# Designing a minibinder against trafficking protein particle complex subunit 2-like

The target, trafficking protein particle complex subunit 2-like from Sternorrhyncha: MANRYYFVMVGREDNPLYQRGFSCKEANDNENKYYYEFIAHASLDLLDEQVWQTDHMYLKTIDKFNDMMVSAFVTPTGVKFLMVHDSKNEEGIKKFFTSVYELFIKYSLNPFYKINTPINSTYFDSKVNFLGRKFLTGN

The starting binder: QSFPSFSEMTAEEFRELLEQYAEERVREMREKRAGRLSEEELRELRRKLNERYMRLIEWIIKEYEEFKEEQEEQ

Predicted starting complex, target first:
């Protein structure tokens, strides 16, 4: 049974920057994305408490909600990466977050990208999709 | 218990579900802090959390309604 993963990037003012799901049946998950969005944004109350407890960007699981967990990664500039999922694959999620952070740094160097605004790049999206296949869902 | 399918839910049914989740969440947050905060601080926490979840639910439901309308136009 394939696990469900829903990735969210949230800006410094808790504003949405990017979202993408990784599942075996995307058609069914399009209707569930609004539930995953709720879980992700609700977890920010717990994230704010936990970020001060560690020096690491990867915070592991910060929240549980029904059968879903939320794993988190916070960048030095306050951008938050969240993964809503039902997996036990924290190692894969950590590698995914780290790789997306490197991609985001490169994307943020683009002088036409306005800081703290949505990411509307098909190249970025294509790369994130590749990283999701590599670290989350496999081959 | 399996993850619910939302394809059959109306926006009103989905709103009610999210409101139930928010109520339980606020209760959990208050319980975790009950031994550390005064009664006045706990009331203020509940007020702030309810306000945040109300705004979040309104945002989510607006987007869900737009999604359902687009489906019906096809």
């Amino acid at each position: 049974m394939a696990n469900r993963y829903y990735f969210v990037m949230v800006g410094r003012e808790d504003n949405p920057l990017y979202q993408r799901g990784f599942s075996c049946k995307e058609a069914n998950d399009n209707e569930n994305k609004y539930y995953y969005e709720f879980i992700a944004h609700a977890s920010l109350d717990l994230l704010d408490e936990q970020v001060w407890q560690t020096d690491h960007m990867y915070l592991k699981t910060i929240d549980k909600f029904n059968d879903m967990m939320v794993s988190a990664f916070v960048t030095p500039t306050g951008v938050k990466f969240l993964m809503v999922h039902d997996s036990k694959n924290e190692e894969g999620i950590k590698k995914f977050f780290t790789s997306v952070y490197e991609l985001f740094i490169k994307y943020s160097l683009n002088p036409f990208y306005k800081i703290n605004t949505p990411i509307n790049s098909t190249y970025f999206d294509s790369k994130v999709n590749f990283l999701g296949r590599k670290f989350l869902t496999g081959n | 218990q399996s993850f619910p399918s939302f394809s059959e839910m109306t926006a009103e049914e989905f709103r009610e579900l999210l409101e139930q989740y928010a109520e339980e969440r606020v209760r959990e947050m208050r319980e975790k802090r009950a031994g550390r905060l005064s009664e006045e601080e706990l009331r203020e926490l509940r007020r702030k959390l309810n306000e945040r979840y109300m705004r979040l639910i309104e945002w989510i439901i607006k987007e869900y309604e737009e999604f359902k309308e687009e489906q019906e136009e096809q």

Every structure and binding outcome here is a prediction, with no experimental measurement behind it.

## 1. What does Arg25→Glu + Glu63→His do?

In the binder's first helix, Arg25 forms a salt bridge with target Asp63, packs against target Ala42 and hydrogen-bonds to its backbone. Binder Glu63, in the second helix, rests on target Tyr34.

Predicted binding is sharply reduced, and no reliable pose emerges. Placing a negative charge near the target's aspartate is a plausible cause, though the substitutions are not separated.

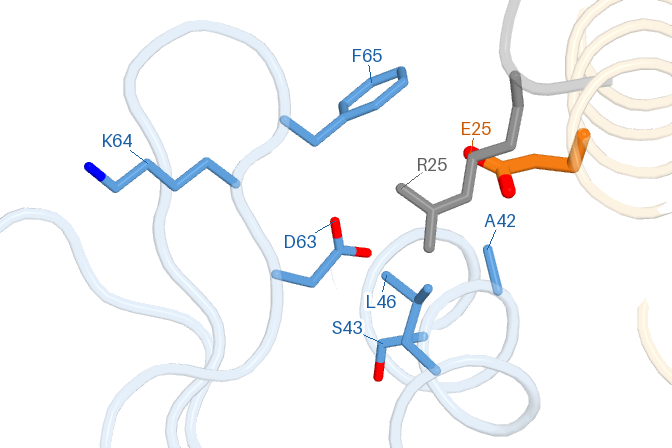
Arg25→Glu near target Ala42 and Asp63, with the old side chain in gray, the new one in orange and target residues in blue. The close-ups each come from a single predicted structure, whose polar contacts are dashed; the discussion ignores those that don't recur across predictions.

## 2. How does Phe6→Gln + Arg52→Leu fare?

Phe6, in the binder's opening loop, lies against target Asn32 and Tyr35. Arg52, in the second helix, pairs with target Asp45.

The variant is a poorer predicted binder. Gln6 only grazes the target around Asn32, and Leu52 hardly reaches Asp45. Losing the ring, the charge or both could be responsible.

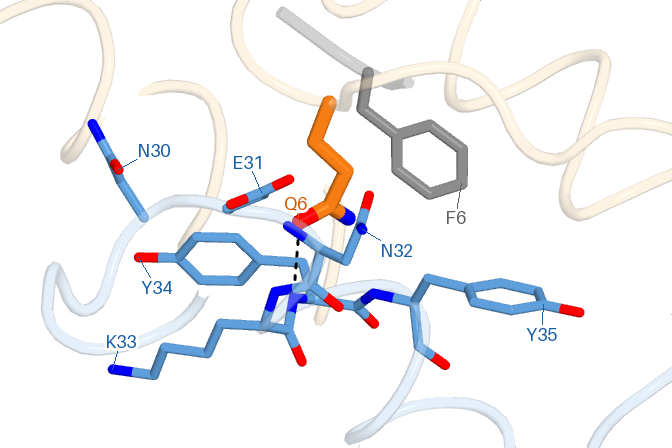
Phe6→Gln beside target Asn30 through Tyr35.

## 3. What happens with Arg25→Asp + Leu56→Gln?

This step replaces Arg25, the partner of target Asp63, along with Leu56, which packs from the second helix onto target Phe38 and His41.

Predicted binding is greatly reduced, with no trustworthy pose. Aspartate may repel the target's Asp63, while polar glutamine is probably a poor match for the aromatic surface.

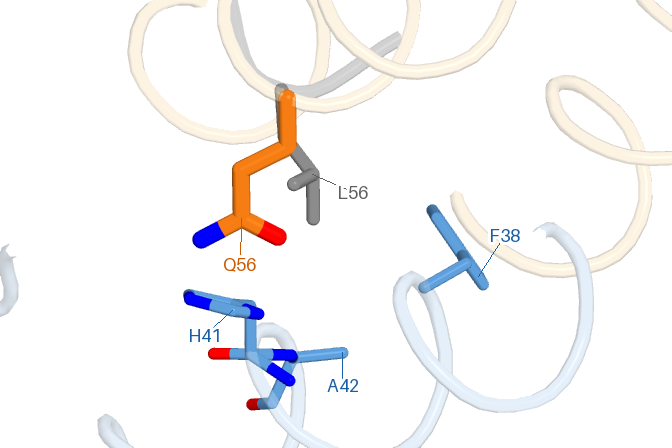
Leu56→Gln near target Phe38, His41 and Ala42, with the variant overlaid on the lead's pose.

## 4. Where does Phe14→Tyr + Tyr64→Glu take the design?

Phe14 and Tyr64, one on each binder helix, both contact target Tyr34.

The pair gives a poorer predicted binder. Glu64 packs on and hydrogen-bonds to Tyr34, but Tyr14 scarcely meets it, and binder Phe6 and Tyr21 lose touch with target Tyr35. The hydrogen bond apparently cannot make up for the looser aromatic packing.

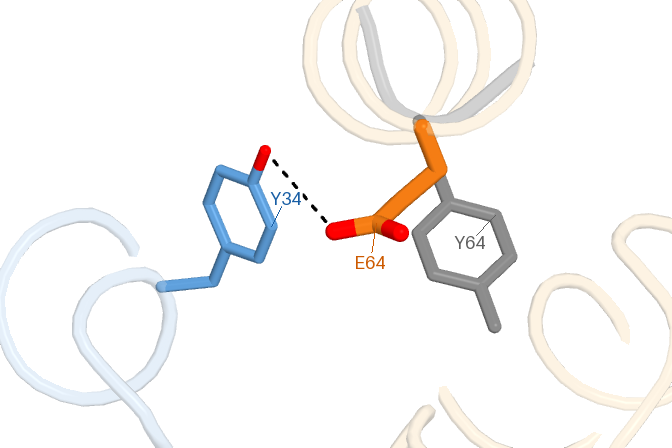
Tyr64→Glu beside target Tyr34, with the lead overlaid on the variant's pose.

## 5. Does Gln1→Ser make a difference?

Gln1, at the binder's tip, has no lasting contact with the target.

Predicted binding is essentially unchanged, and the starting design stays the current lead. Ser1 makes no steady contact either, which likely explains the indifference.

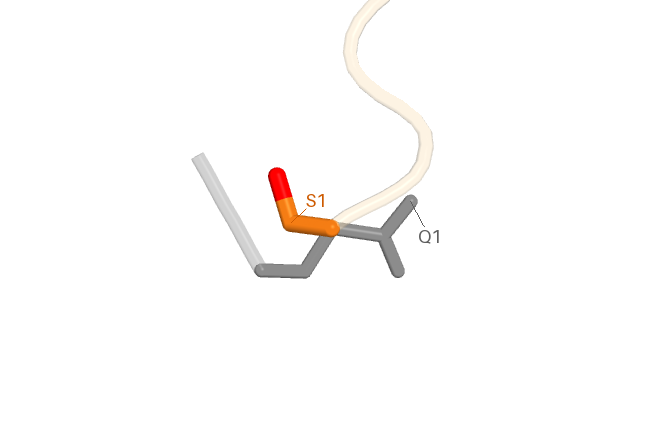
Gln1→Ser, with no target residue close enough to show.

## 6. What about Phe14→Tyr alone?

This substitution adds just a hydroxyl to the binder ring that sits on target Tyr34.

Predicted binding is reduced. Tyr14 keeps that packing and hydrogen-bonds to the backbone of target Tyr35, while binder Arg25 loses its packing on target Ala42. Taking the hydroxyl out of water may cost more than its new bond returns.

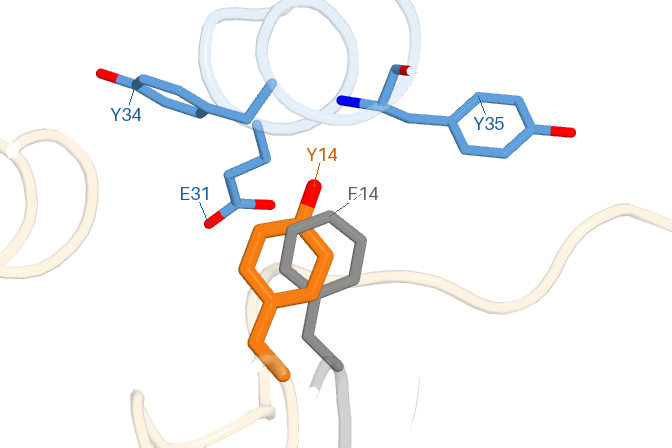
Phe14→Tyr near target Glu31, Tyr34 and Tyr35.

## 7. What comes of Tyr21→Met + Arg25→Trp?

Tyr21, in the binder's first helix, nestles among target Tyr35, Phe38 and Phe65. One turn along, Arg25 engages target Ala42 and Asp63.

This is a far poorer predicted binder, with no dependable pose. Tryptophan is bulky and cannot form arginine's salt bridge, but the pairing leaves the cause open.

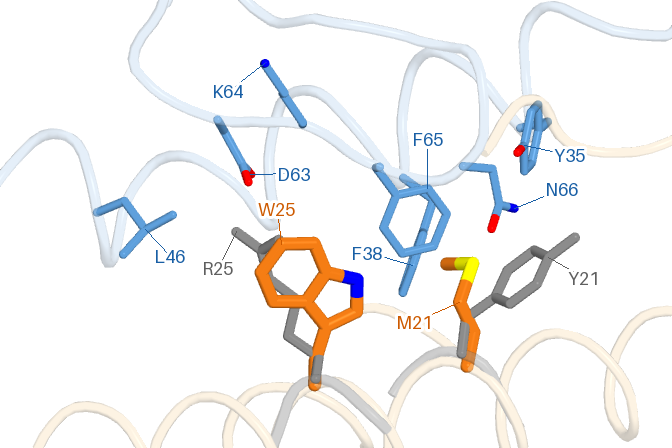
Tyr21→Met + Arg25→Trp near target Tyr35, Phe38, Asp63 and Phe65, with the variant overlaid on the lead's pose.

## 8. And Tyr21→Met by itself?

Only the binder tyrosine facing target Tyr35, Phe38 and Phe65 changes.

Predicted binding is improved, making this the current lead. Met21 touches the same rings, and its flexible, nonpolar chain may fit between them more comfortably. The gain comes even though binder Arg52 and Tyr53 lose their polar links to target Asp45. It also points to Trp25 as the problem in step 7.

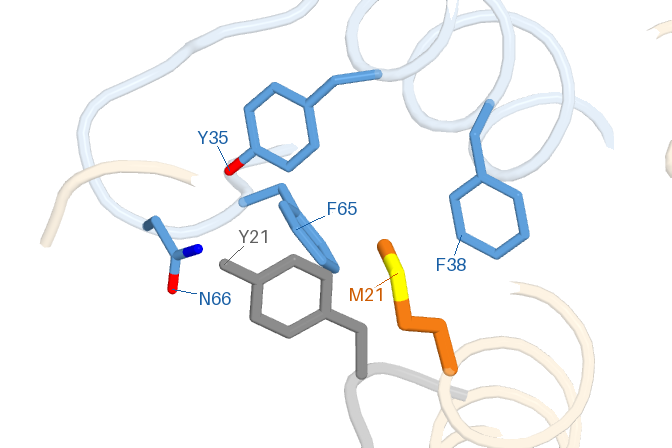
Tyr21→Met among target Tyr35, Phe38 and Phe65.

## 9. What is the effect of Ala11→Pro?

Ala11 sits near the start of the binder's first helix, without steady target contact.

The result is a poorer predicted binder. Pro11 has no steady contact either, but binder Phe6 shifts from target Tyr34 to Tyr35. Proline may reposition the neighbouring loop, though the contacts offer no clear explanation.

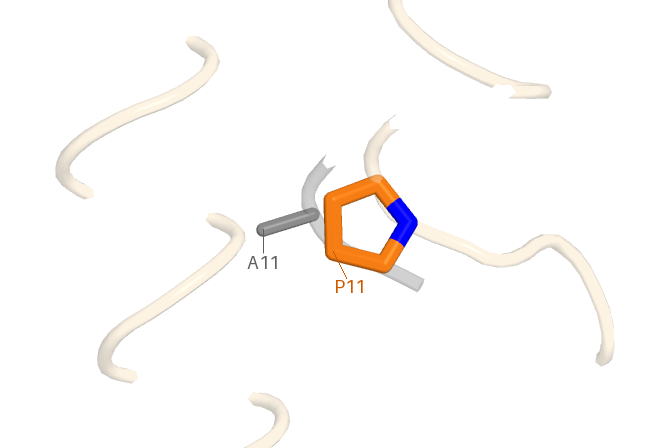
Ala11→Pro, with no target residue close enough to show.

## 10. How does the interface respond to Ala22→Val?

Ala22, in the binder's first helix, lies against target Phe38.

Predicted binding is drastically reduced, and the complex has no convincing pose. There is probably too little room for valine's branched side chain, which is also less at home in a helix.

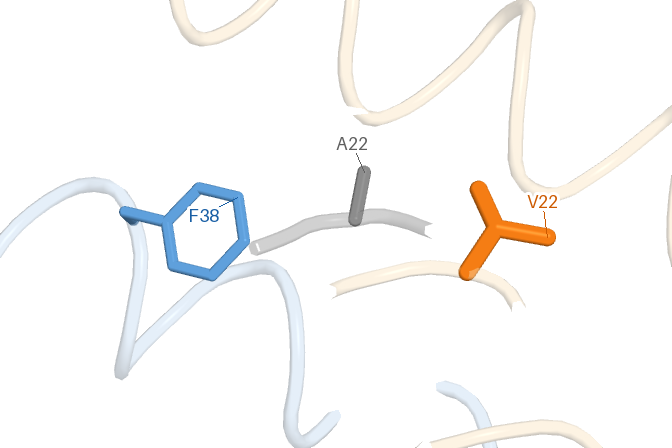
Ala22→Val beside target Phe38, with the variant overlaid on the lead's pose.

## 11. What does Met29→His change?

Met29 reaches from the binder's first helix to target Asp45 and Leu46.

It yields a poorer predicted binder. His29 keeps this packing and hydrogen-bonds to Asp45, but binder Arg33 loses its salt bridge to that aspartate. A polar ring may compete with Arg33 and suit Leu46 less well than methionine does.

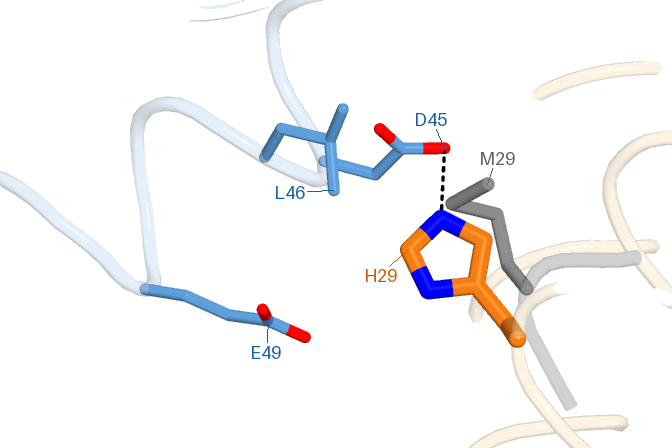
Met29→His near target Asp45, Leu46 and Glu49.

## 12. How does Phe3→His + Phe6→Leu turn out?

Both substitutions fall in the binder's opening loop. In the current lead, Phe3 touches target Tyr35, and Phe6 touches target Glu31 and Tyr34.

Predicted binding is reduced. His3 finds no steady partner, and Leu6 packs on target Glu31 and Asn32, away from Tyr34. Large aromatic rings seem useful here, though neither substitution is tested alone.

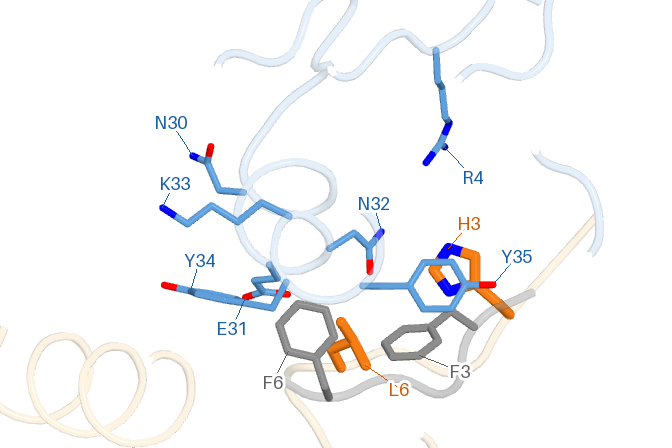
Phe3→His + Phe6→Leu near target Asn30 through Tyr35.

## 13. Does Leu45→Asp matter?

The binder's Leu45, in its second helix, only brushes the target's Asp45.

The variant is a much poorer predicted binder. The new aspartate makes no stable target contact, the pose shifts, and binder Trp59 loses target Gln19 and Glu37. Repulsion from the acidic target surface is a likely reason, and removing leucine could also disturb the binder's own packing.

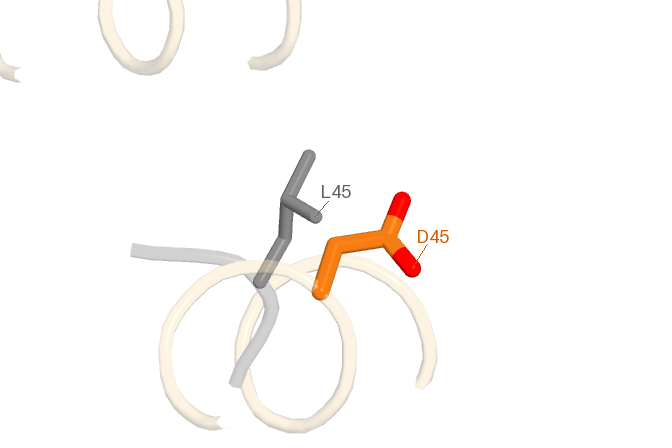
Binder Leu45→Asp, with the lead overlaid on the variant's pose and no target residue close enough to show.

## 14. What follows from Tyr53→Trp?

Tyr53, in the binder's second helix, covers target Phe38 and Ala42.

Predicted binding is strongly reduced. Trp53 touches the same residues, while binder Arg52 replaces Arg33 in pairing with target Asp45. The larger ring may crowd the interface, but the contacts do not explain so steep a drop.

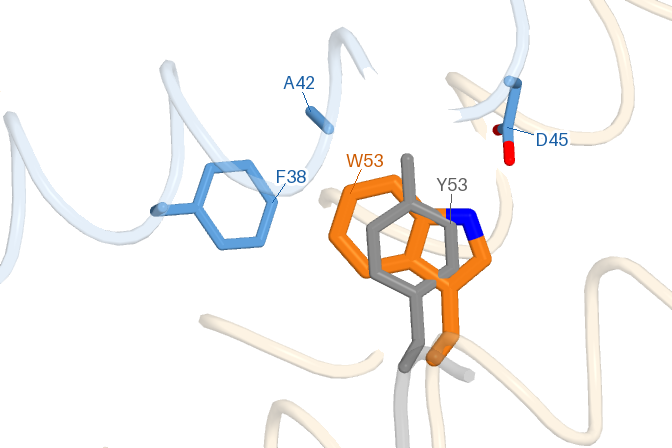
Tyr53→Trp near target Phe38, Ala42 and Asp45.

## 15. What does Arg36→Leu bring?

Arg36, late in the binder's first helix, forms a salt bridge with target Glu49.

Predicted binding is reduced. Leu36 has no lasting target contact, and binder Arg33 again gives up target Asp45 to Arg52. Positive charge appears valuable opposite this acidic stretch.

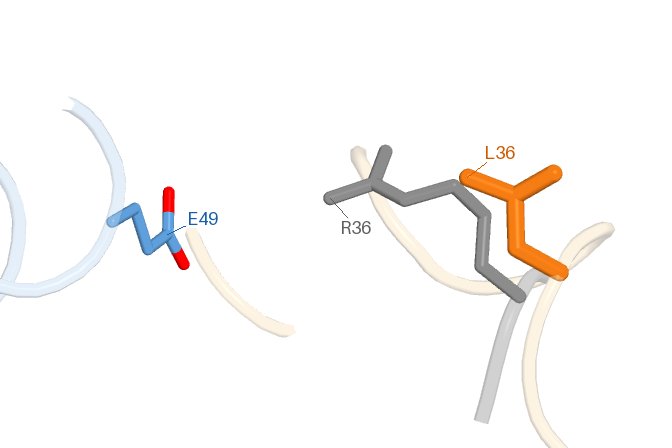
Arg36→Leu near target Glu49.

## 16. How does Met29→Asp compare?

The binder methionine lying on target Asp45 and Leu46 becomes a short, acidic residue.

This makes a far poorer predicted binder. Asp29 holds on to neither, and binder Arg33 loses its bridge to Asp45. Lost packing plus charge repulsion would explain why aspartate does more harm than histidine.

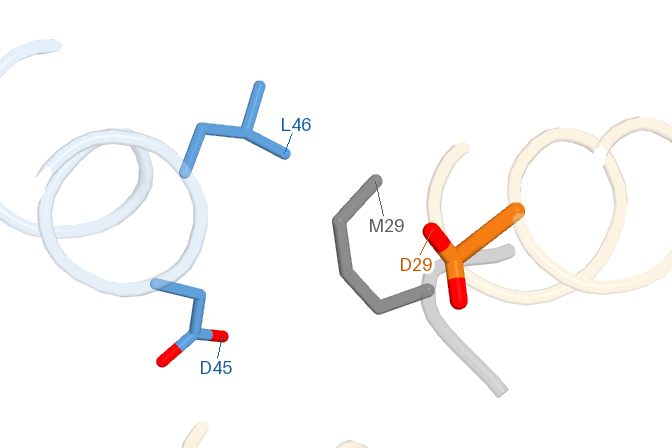
Met29→Asp near target Asp45 and Leu46.

## 17. What happens with Phe6→Tyr + Ala11→Pro?

Binder Phe6 rests on target Glu31 and Tyr34, while Ala11 has no steady target partner.

The combination is a better predicted binder and becomes the current lead, retaining Met21. Tyr6 packs against target Glu31, Asn32, Tyr34 and Tyr35, and finds backbone hydrogen bonds along Asn30 to Tyr34. Its hydroxyl probably anchors the ring at the start of this target helix.

Pro11 still makes no steady contact and was unfavorable alone. Tyr6 is therefore the likelier source of the gain, although the two may cooperate.

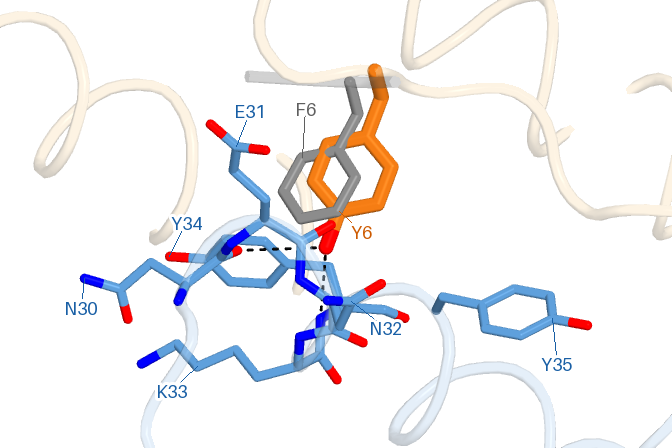
Phe6→Tyr beside target Asn30 through Tyr35.

## 18. What does Ser7→Asn do?

Ser7, next to Tyr6 in the binder's loop, packs against target Glu31.

Predicted binding is improved, and Asn7 joins the current lead. It makes only glancing contact with Glu31, while binder Ile60 gains packing on target Glu37. Asparagine may favor a helpful loop shape, but the contacts leave the reason uncertain.

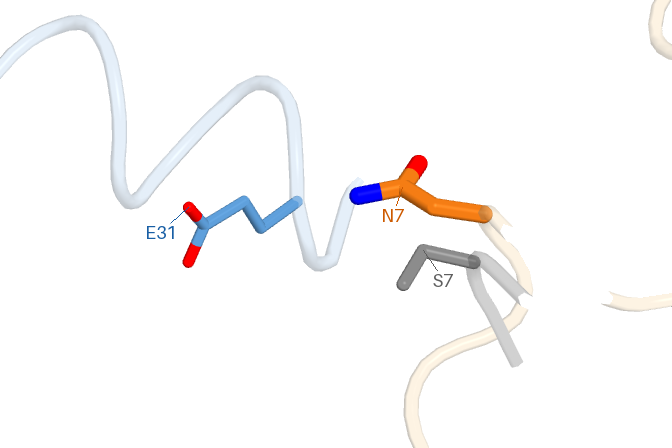
Ser7→Asn near target Glu31.

## 19. How does Gln1→Ser + Met29→Arg fare?

In the current lead, binder Gln1 just skims target Asp67, and Met29 lies on target Leu46.

Predicted binding is reduced. Ser1 has no steady contact. Arg29 packs on target Asp45 and Leu46, forms salt bridges with Asp45 and Asp63, and hydrogen-bonds to the Ala42 backbone. Meanwhile, binder Pro4 and Phe14 lose target Tyr35, and Phe3 loses Ile39.

Gln1→Ser was neutral in an earlier lead, so suspicion falls on Arg29. Like histidine and aspartate, it may be too polar for this spot.

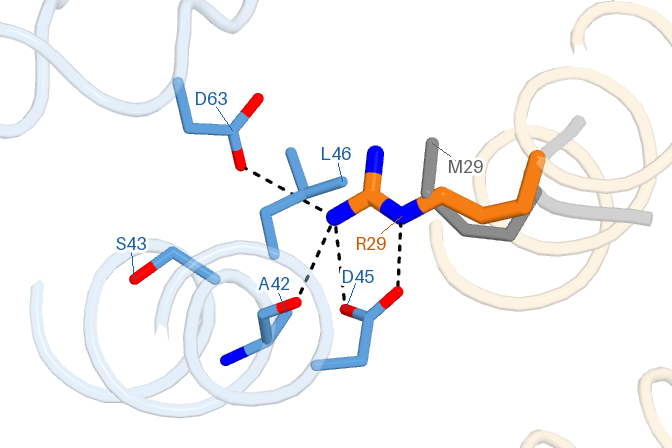
Met29→Arg near target Ala42, Asp45, Leu46 and Asp63.

## What this target wants

The best design comes from step 18 and carries Phe6→Tyr + Ser7→Asn + Ala11→Pro + Tyr21→Met. It is a far better predicted binder than the start, with a confidently modelled interface.

Its sequence: QSFPSYNEMTPEEFRELLEQMAEERVREMREKRAGRLSEEELRELRRKLNERYMRLIEWIIKEYEEFKEEQEEQ

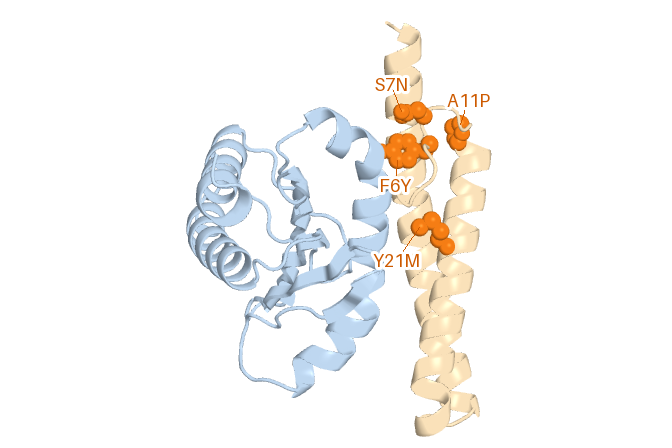
The final complex, with the target in pale blue, the binder in pale orange and the substituted side chains as orange spheres.

The predictions favor close, largely nonpolar packing around target Tyr34, Tyr35, Phe38 and Phe65. Binder Phe3, Phe14, Leu18, Leu56, Ile60 and Tyr64 contribute to it, with flexible methionine preferred at 21, small alanine at 22 and tyrosine over tryptophan at 53. At binder position 6, they favor a tyrosine that can both pack and hydrogen-bond to the target backbone, accompanied by Asn7 and Pro11.

Opposite the target's acidic residues, the models favor positive charge: binder Arg25 for Asp63, Arg33 for Asp45 and Glu49, Arg36 for Glu49, and Lys48 and Arg52 for Asp48. Every variant lacking Arg25 loses a reliable pose, though each also carries a second substitution. Binder position 29 does best as methionine against target Leu46.

The predictions argue against acidic residues at binder positions 25, 29 and 45, extra bulk at 22 and 53, and polar replacements at 14 and 29, even when these add hydrogen bonds or salt bridges.